# Antibody variants against a MIP18 family-like protein

The binder covers a surface of helices and loops on the MIP18 family-like domain-containing protein from Companilactobacillus, where polar and charged side chains lie among hydrophobic ones. It is an antibody Fv, examined here as a ranked series of mutants. All structures and effects on binding are predicted by computation, with no experimental measurement behind them.

Target sequence, possibly a single domain of the protein: MSTNEIKQVLSTIIDPDMEIDIVNLGLIYNIELSDTICKITMTMPTRSCQYGESIVDKIKKTIENLDGVTQCNINLVWTPAWTKEKMTKLARLSLGM

Starting heavy and light chains: VH: QVQLVQSGAEVKKPGSSVKVSCKASGYTFTNFAISWVRQAPGQGLEYLGYILPRQGTTNYNDKFKGRVTITADKSTSTAYMELSSLRSEDTAVYYCARLLKGGGKTQKAVWGQGTMVTVSS VL: DVVMTQSPLSLPVTLGQPASISCRSSQSVYNQFLGNRLYWFQQRPGQSPRRLIYKASNRRSGVPDRFSGSGSGTDFTLKISRVEAEDVGVYYCMQLGYNPKTFGQGTKLEIK

Modelled complex:
């Protein structure tokens, strides 16, 4: 299991407000895999996101279901703050920006 | 140039299923959601759900849960909506649409031409 | 589900006169990042809907400037400053801030 494979799995997880995957939205800051323990450092578009707790839980469950991962730890951070500039060109296109 | 072309009208019996197709052209199919909306004769618009073709992720209106299935074939740039256990109240024009959640300054919201589905005994 | 309530449901108008359509949502459709998640559609007789307004107040390219949208949060208005014969049809508001996406009941505009 590689961090690139974990990133591809994360790209299947959709932000319900934006309807864009969390990778293209630029929410994933770092992925660390040590043995079978995965640590994901990530943010949300704002601190007041109503879906934040449910999306963190979905990430954790999805990654822990992978062969080669026994535990996924989510490090939710607010620095650096997320901005629209963190989106990929694809995400900006999909939103009509 | 962006176009959604739907399959032709269908006449169905109660209890059967219908599958409506929606062929996209003029844009990269996997970049945008496809939504399905219906309109019974003389009635307003009713949202069924959407698909994100790249991931295959769907979201359904709970009113139709268990009866509606939305799929996409990336190789043909075609979305499908299947409605099972048809009833007479399912008689409607069914539309596919690219609705653009982000507002569409640079991209157009587009509707298919509609597919009339008539359910009668 | 977010309920969208339009008023009036039937709107007879004399040619050249203004028209105003109200749309109210059961909860705010404002998104801090995406703005007001509110579209206005026009459906002419026998045609598919077409979008007039996005983000509550932004006119789509090719839509006449006699159409304008206003409002925020829960209360929105579509105005036509001078109704023309081609404006006959049904107008829908739609919220895209929550799933399932929902429409108002429609307002049928007719020339009297």
């Amino acid at each position: 299991m590689s961090t690139n494979e974990i990133k591809q799995v994360l790209s299947t997880i959709i932000d319900p407000d934006m309807e864009i995957d969390i990778v293209n939205l630029g929410l994933i800051y770092n992925i660390e895999l040590s043995d079978t323990i995965c640590k994901i450092t990530m943010t949300m578009p704002t601190r007041s996101c109503q879906y934040g707790e449910s999306i963190v839980d979905k990430i954790k469950k999805t990654i822990e279901n992978l062969d080669g991962v026994t535990q996924c730890n989510i490090n939710l951070v607010w620095t650096p703050a997320w901005t629209k500039e963190k989106m990929t060109k694809l995400a900006r296109l999909s939103l009509g920006m | 140039q962006v176009q959604l072309v739907q399959s032709g009208a269908e006449v169905k019996k109660p209890g059967s299923s219908v599958k409506v197709s929606c062929k996209a052209s003029g844009y990269t199919f996997t970049n945008f959601a496809i939504s399905w909306v219906r309109q019974a004769p003389g009635q307003g618009l009713e949202y069924l759900g959407y698909i994100l073709p790249r991931q295959g992720t769907t979201n359904y209106n709970d009113k139709f849960k268990g009866r509606v299935t939305i799929t996409a074939d990336k190789s043909t740039s075609t979305a499908y909506m299947e409605l099972s256990s048809l009833r007479s109240e399912d008689t409607a024009v069914y539309y596919c649409a690219r609705l653009l959640k982000g507002g569409g300054k640079t991209q157009k919201a587009v509707w298919g031409q509609g597919t009339m589905v008539t359910v009668s005994s | 589900d977010v309920v969208m309530t339009q008023s009036p449901l039937s709107l007879p108008v004399t040619l050249g006169q203004p028209a105003s359509i109200s749309c109210r949502s059961s909860q705010s459709v404002y998104n801090q990042f995406l703005g007001n998640r509110l579209y206005w559609f026009q459906q002419r007789p026998g045609q598919s809907p077409r979008r007039l307004i996005y983000k509550a107040s932004n006119r789509r390219s090719g839509v006449p400037d006699r159409f304008s949208g206003s409002g925020s949060g829960t209360d929105f208005t579509l105005k036509i400053s001078r109704v023309e014969a081609e404006d006959v049809g049904v107008y829908y508001c739609m919220q895209l801030g929550y799933n399932p996406k929902t429409f108002g009941q429609g307002t049928k505009l007719e020339i009297k």

Residues are numbered sequentially along each chain, not by an antibody scheme, and those labelled heavy or light belong to the binder. Each mutant is made from the template, the best design so far, and compared with it.

## CDR-L3 and CDR-H2

Light p.Gly97Arg is predicted to be advantageous. The starting design cannot be placed reliably on the target, so the glycine has no contacts to compare. In the mutant, the arginine extends from CDR-L3 to form a salt bridge with target Asp17. A long, positive side chain suits this loop carboxylate and probably helps fix the binder's orientation. The mutant becomes the template.

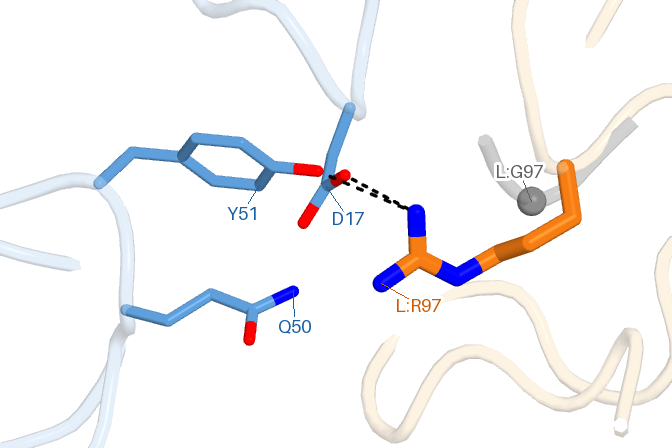
Light p.Gly97Arg is shown with the old side chain in gray, the new one in orange, and target Asp17, Gln50 and Tyr51 in blue. These views use one predicted model apiece and draw its polar contacts as dashes; a bond that most other predictions lack is treated as absent in the text.

In CDR-H2, heavy p.Arg54Ile is predicted to be damaging. The arginine rests against target Leu90, in a helix, whereas the isoleucine mutant has no dependable binding orientation. Although isoleucine might seem a natural partner for leucine, its shorter, branched side chain may lack the necessary reach. Arginine is retained.

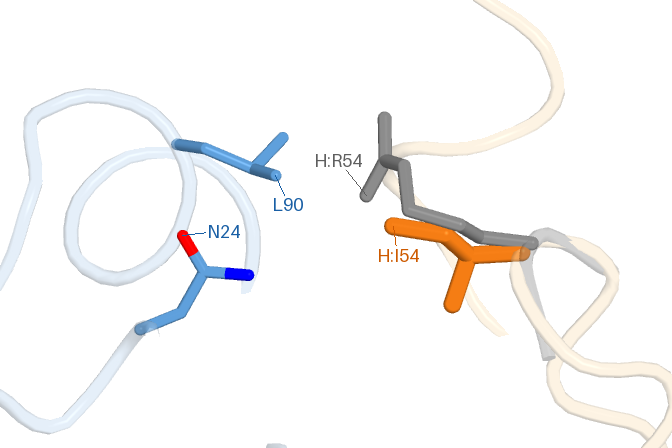
Heavy p.Arg54Ile is overlaid on the earlier design's pose, with target Asn24 and Leu90.

The prediction for heavy p.Thr57Tyr, in the same loop, is advantageous. Both threonine and tyrosine lie against target Ile14, so the partner is unchanged. The aromatic ring plausibly offers this hydrophobic side chain a broader face. Heavy Tyr57 joins light Arg97 in the template.

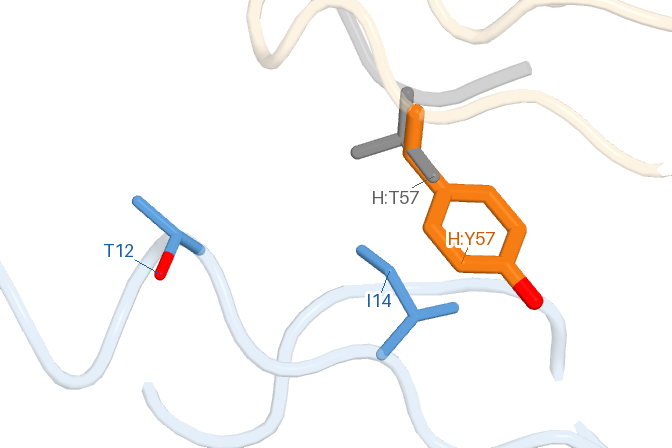
Heavy p.Thr57Tyr appears with target Thr12 and Ile14.

## CDR-L1 and CDR-H3

Light p.Gln32Gly, in CDR-L1, is predicted to be tolerated, with no clear change in rank. The glutamine only grazes target Thr46, and glycine makes no lasting contact. Elsewhere, heavy Leu52 meets target Glu19 and light Asn31 gains a hydrogen bond to target Asp17, while heavy Asn31 leaves target Leu90 and light Phe33 leaves target Pro45 and Thr46. These shifts may offset one another. The template is unchanged.

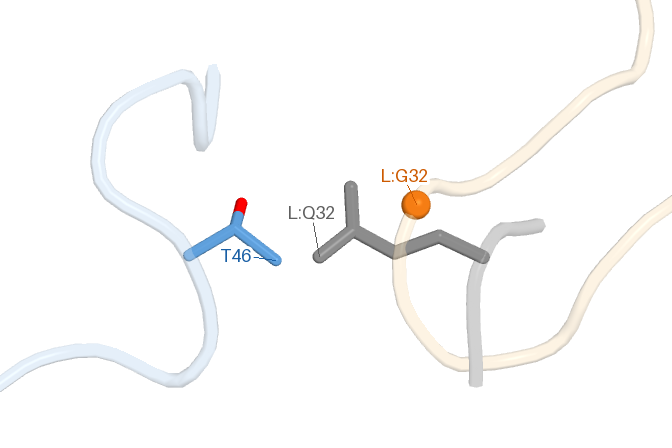
Light p.Gln32Gly is drawn with target Thr46.

Heavy p.Lys101Gly is likewise predicted to be tolerated. This CDR-H3 lysine donates a hydrogen bond to the backbone of target Glu19 and lies against both that residue and target Leu95, whereas glycine merely brushes target Gly96. The lysine's contacts apparently bring little net benefit, but removing them brings none either, and the mutation is not carried forward.

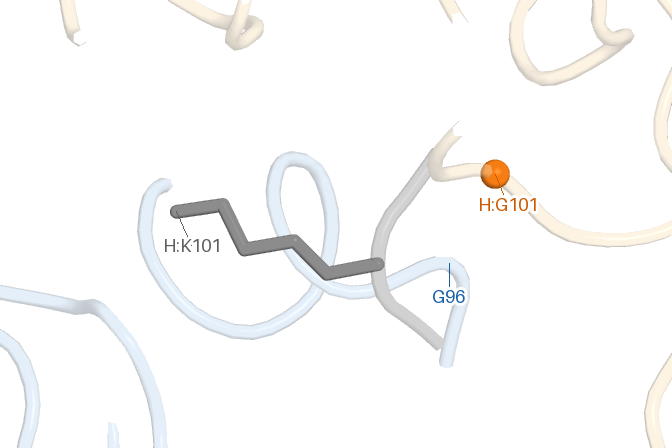
Heavy p.Lys101Gly is shown with target Gly96, the old binder overlaid on the new pose.

Light p.Asn31His is predicted to be strongly advantageous. Asparagine at this CDR-L1 position scarcely reaches target Asp17, while histidine both hydrogen-bonds to it and sits against it. The imidazole combines a hydrogen-bond donor with a flat, rigid surface, which probably lets it fit closely beside a carboxylate already paired with light Arg97. Light His31 enters the template.

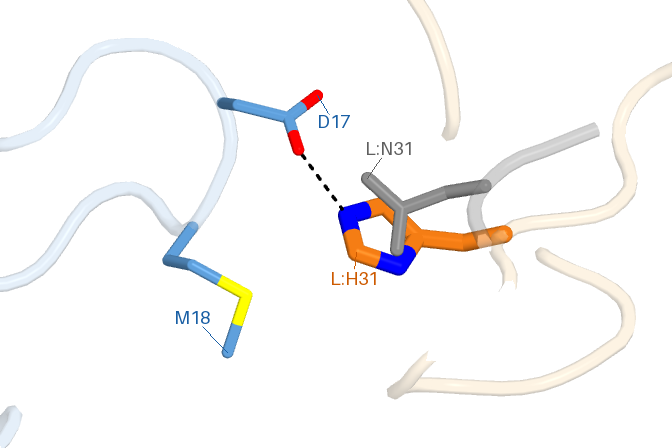
Light p.Asn31His appears with target Asp17 and Met18.

## The light chain at target Asp17

At the same position, light p.His31Arg is predicted to be severely damaging. Arginine stays against target Asp17 and replaces the histidine's hydrogen bond with a salt bridge. Heavy Lys101 gains contact with target Met18, but light Asn99 loses its hydrogen bond to target Glu19. Opposite charge alone thus appears insufficient, and the longer side chain may disturb the fit of neighbouring CDR-L3. Histidine stays.

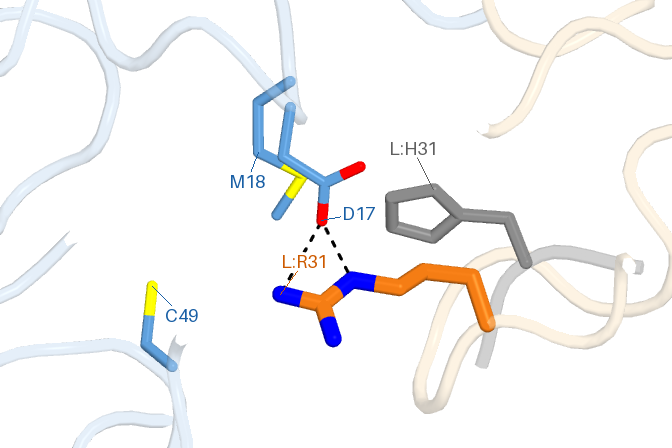
Light p.His31Arg is drawn with target Asp17, Met18 and Cys49.

A strongly damaging effect is also predicted for light p.Arg97Leu. Leucine still touches target Asp17 but cannot form the salt bridge, leaving a nonpolar group against a negative charge, which is likely to be costly. The hydrogen bond from light Asn99 to target Glu19 disappears as well, and firmer contact between light Gln32 and target Thr46 does not compensate. The template keeps arginine.

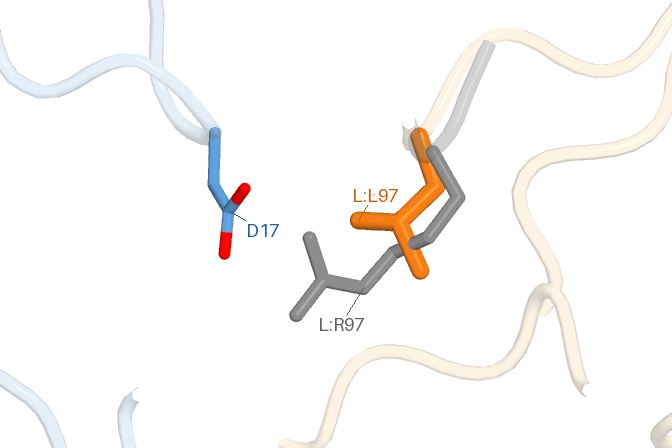
Light p.Arg97Leu is shown with target Asp17, the old binder overlaid on the new pose.

## CDR-H2 at target Ile14

Heavy p.Leu52Lys is predicted to be damaging. Leucine lies against target Ile14, and lysine preserves that contact while also reaching target Glu19 and hydrogen-bonding to its backbone. Heavy Lys105 gains a main-chain hydrogen bond with target Gly96, but heavy Gln55 loses its hydrogen bond to target Asp21. That loss, or the cost of placing a charge beside isoleucine, may outweigh the additions. Leucine is retained.

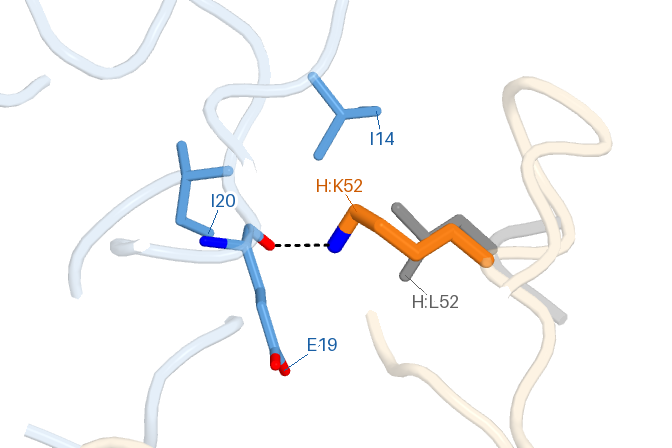
Heavy p.Leu52Lys appears with target Ile14, Glu19 and Ile20.

For heavy p.Tyr57Asn, the predicted effect is damaging. Asparagine contacts target Ile14, as tyrosine does and as threonine does in the earlier template. Both small polar residues rank below tyrosine, suggesting that the size and character of the surface covering this isoleucine matter. Tyrosine remains.

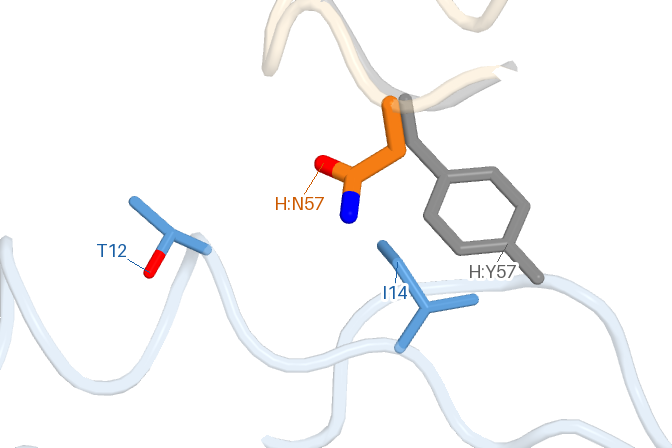
Heavy p.Tyr57Asn is drawn with target Thr12 and Ile14.

## CDR-H3 and CDR-L3 at the target's C-terminal end and Glu19

Heavy p.Gly102Arg is predicted to be damaging. The CDR-H3 glycine only skims target Leu95 and Gly96. Arginine forms a main-chain hydrogen bond with target Leu95 and rests against it and target Met97, while heavy Lys101 gains a hydrogen bond to the backbone of target Glu19 and contact with target Ile20. However, the new positive charge lies close to target Lys84. Repulsion, perhaps together with the loss of glycine's flexibility, could explain the result. The mutant is set aside.

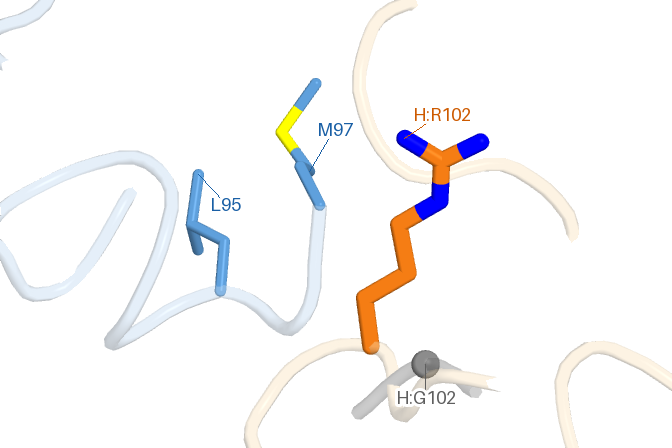
Heavy p.Gly102Arg is shown with target Leu95 and Met97, the old binder overlaid on the new pose.

Heavy p.Lys101Gly, now made in the template containing light His31, is again predicted to be tolerated. Here the lysine forms a salt bridge with target Glu19, whereas glycine makes only glancing contact with target Ser94 and Gly96. Heavy Gln55 also loses its hydrogen bond to target Asp21. Neither interaction seems essential, which points toward the added charge as the likelier problem at heavy position 52. The template is unchanged.

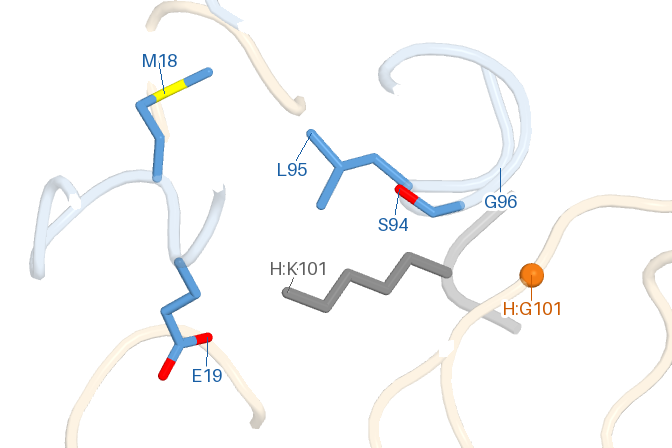
Heavy p.Lys101Gly appears with target Met18, Glu19, Ser94, Leu95 and Gly96.

In CDR-L3, light p.Lys101Thr is predicted to be tolerated, ranking about level with the template. This lysine also forms a salt bridge with target Glu19, and threonine has no persistent target contact. The glutamate has other partners in the template, including heavy Tyr50, heavy Lys101 and light Asn99, which may make this bridge dispensable. The mutation is not adopted.

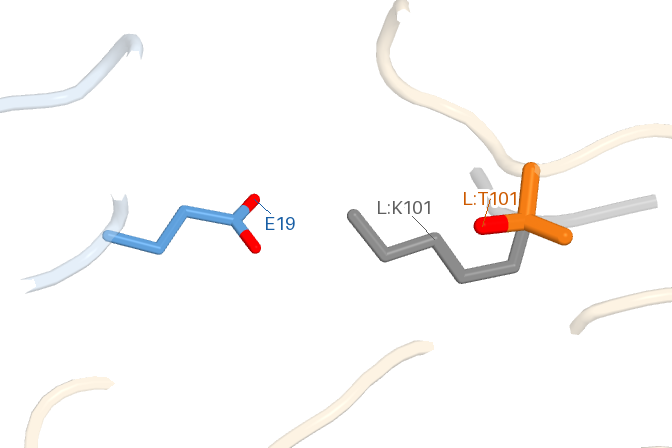
Light p.Lys101Thr is drawn with target Glu19.

## The light chain at target Met18 and Asp17

Predictions class light p.Phe33Leu as tolerated. The CDR-L1 phenylalanine spans target Met18, Pro45, Thr46, Trp82 and Lys84, of which leucine keeps only Met18 and Trp82. Meanwhile, heavy Lys105 gains a main-chain hydrogen bond with target Gly96, and heavy Thr106 meets target Met97. A smaller hydrophobic residue may suffice, or the heavy-chain gains may balance the loss. Phenylalanine stays in the template.

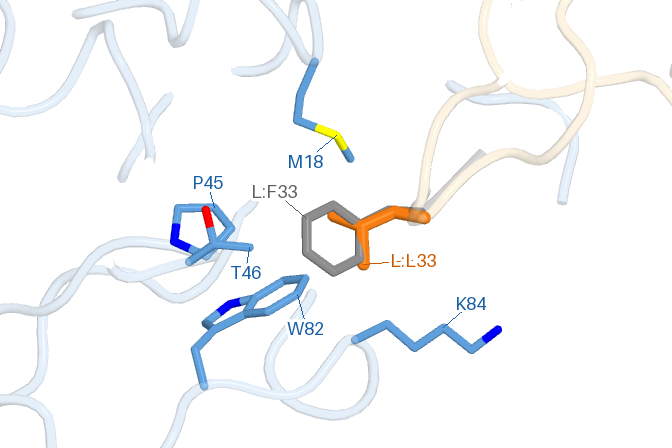
Light p.Phe33Leu appears with target Met18, Pro45, Thr46, Trp82 and Lys84.

Light p.Arg97Gly, which restores the starting residue, is predicted to be damaging. Glycine hardly reaches target Asp17, and although light Arg37 takes up a salt bridge with that aspartate, it appears an incomplete substitute. Light Asn99 loses its hydrogen bond to target Glu19, light Phe33 exchanges target Pro45 and Thr46 for Met97, and light Gln32 settles against target Thr46. Light Arg97 therefore seems to matter even with light His31 present, and it is kept.

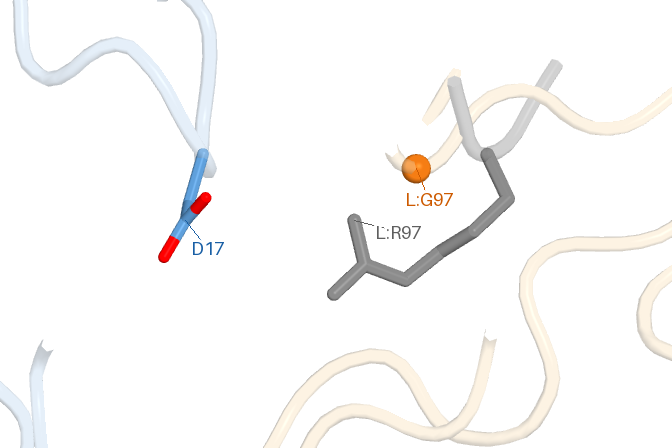
Light p.Arg97Gly is drawn with target Asp17.

## CDR-H3 at target Leu95 to Met97

Heavy p.Lys101His is predicted to be tolerated, with essentially no change. Histidine gives up the salt bridge with target Glu19 and leans on target Leu95, while light Lys55 gains a hydrogen bond to the backbone of target Gly96. With lysine, glycine and histidine all ranking alike, this position appears permissive. The template retains lysine.

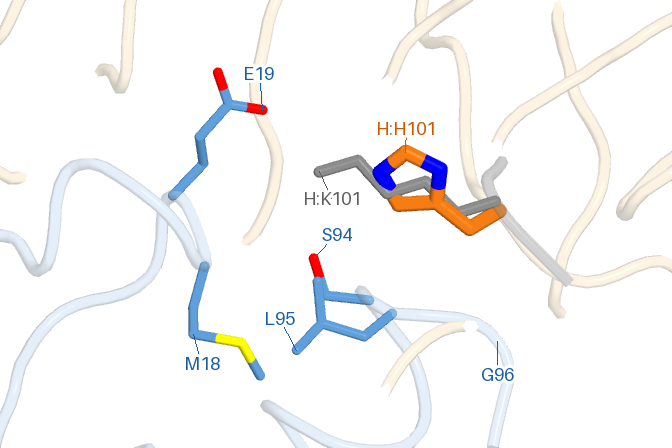
Heavy p.Lys101His appears with target Met18, Glu19, Ser94, Leu95 and Gly96.

The predicted effect of heavy p.Gly103Met is damaging. Glycine makes marginal contact with target Gly96, whereas methionine forms a main-chain hydrogen bond with target Leu95 and lies against target Met97. These added contacts do not explain the lower rank. As at heavy position 102, the loop may favor a conformation that glycine adopts more easily. The mutation is not carried forward.

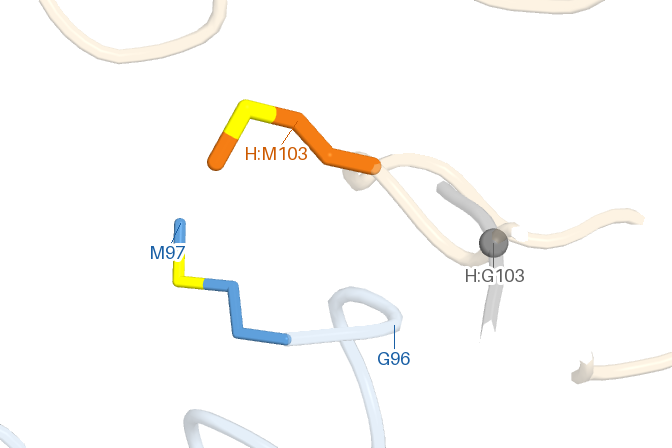
Heavy p.Gly103Met is shown with target Gly96 and Met97, the old binder overlaid on the new pose.

## The whole interface

The best design combines light p.Asn31His + p.Gly97Arg with heavy p.Thr57Tyr. It ranks far above the starting design, and its interface is predicted with moderate confidence.

Final heavy and light chains: VH: QVQLVQSGAEVKKPGSSVKVSCKASGYTFTNFAISWVRQAPGQGLEYLGYILPRQGYTNYNDKFKGRVTITADKSTSTAYMELSSLRSEDTAVYYCARLLKGGGKTQKAVWGQGTMVTVSS VL: DVVMTQSPLSLPVTLGQPASISCRSSQSVYHQFLGNRLYWFQQRPGQSPRRLIYKASNRRSGVPDRFSGSGSGTDFTLKISRVEAEDVGVYYCMQLRYNPKTFGQGTKLEIK

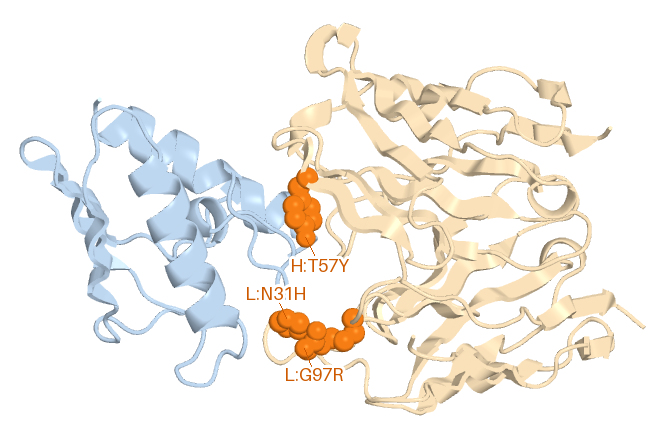
The final complex is shown with the target in pale blue, the binder in pale orange, and side chains that differ from the start as orange spheres.

The predictions favor a binder that engages target Asp17 with a salt-bridging arginine at light 97 and a compact, hydrogen-bonding histidine at light 31. At target Ile14 they favor hydrophobic cover, from an aromatic tyrosine at heavy 57 and leucine at heavy 52. Beside target Leu90, arginine is preferred to isoleucine at heavy 54. Target Glu19 receives hydrogen bonds from heavy Tyr50 and light Asn99, although no mutant tests these residues directly.

There is more predicted latitude at light 32 and at position 101 of either chain, each changed singly, and light 33 accepts either phenylalanine or leucine against target Met18 and Trp82. The predictions argue against leucine or glycine at light 97, arginine at light 31, lysine at heavy 52 and small polar residues at heavy 57. Near the target's C-terminal end, they favor keeping glycine at heavy 102 and 103, even where a bulkier side chain would add contacts.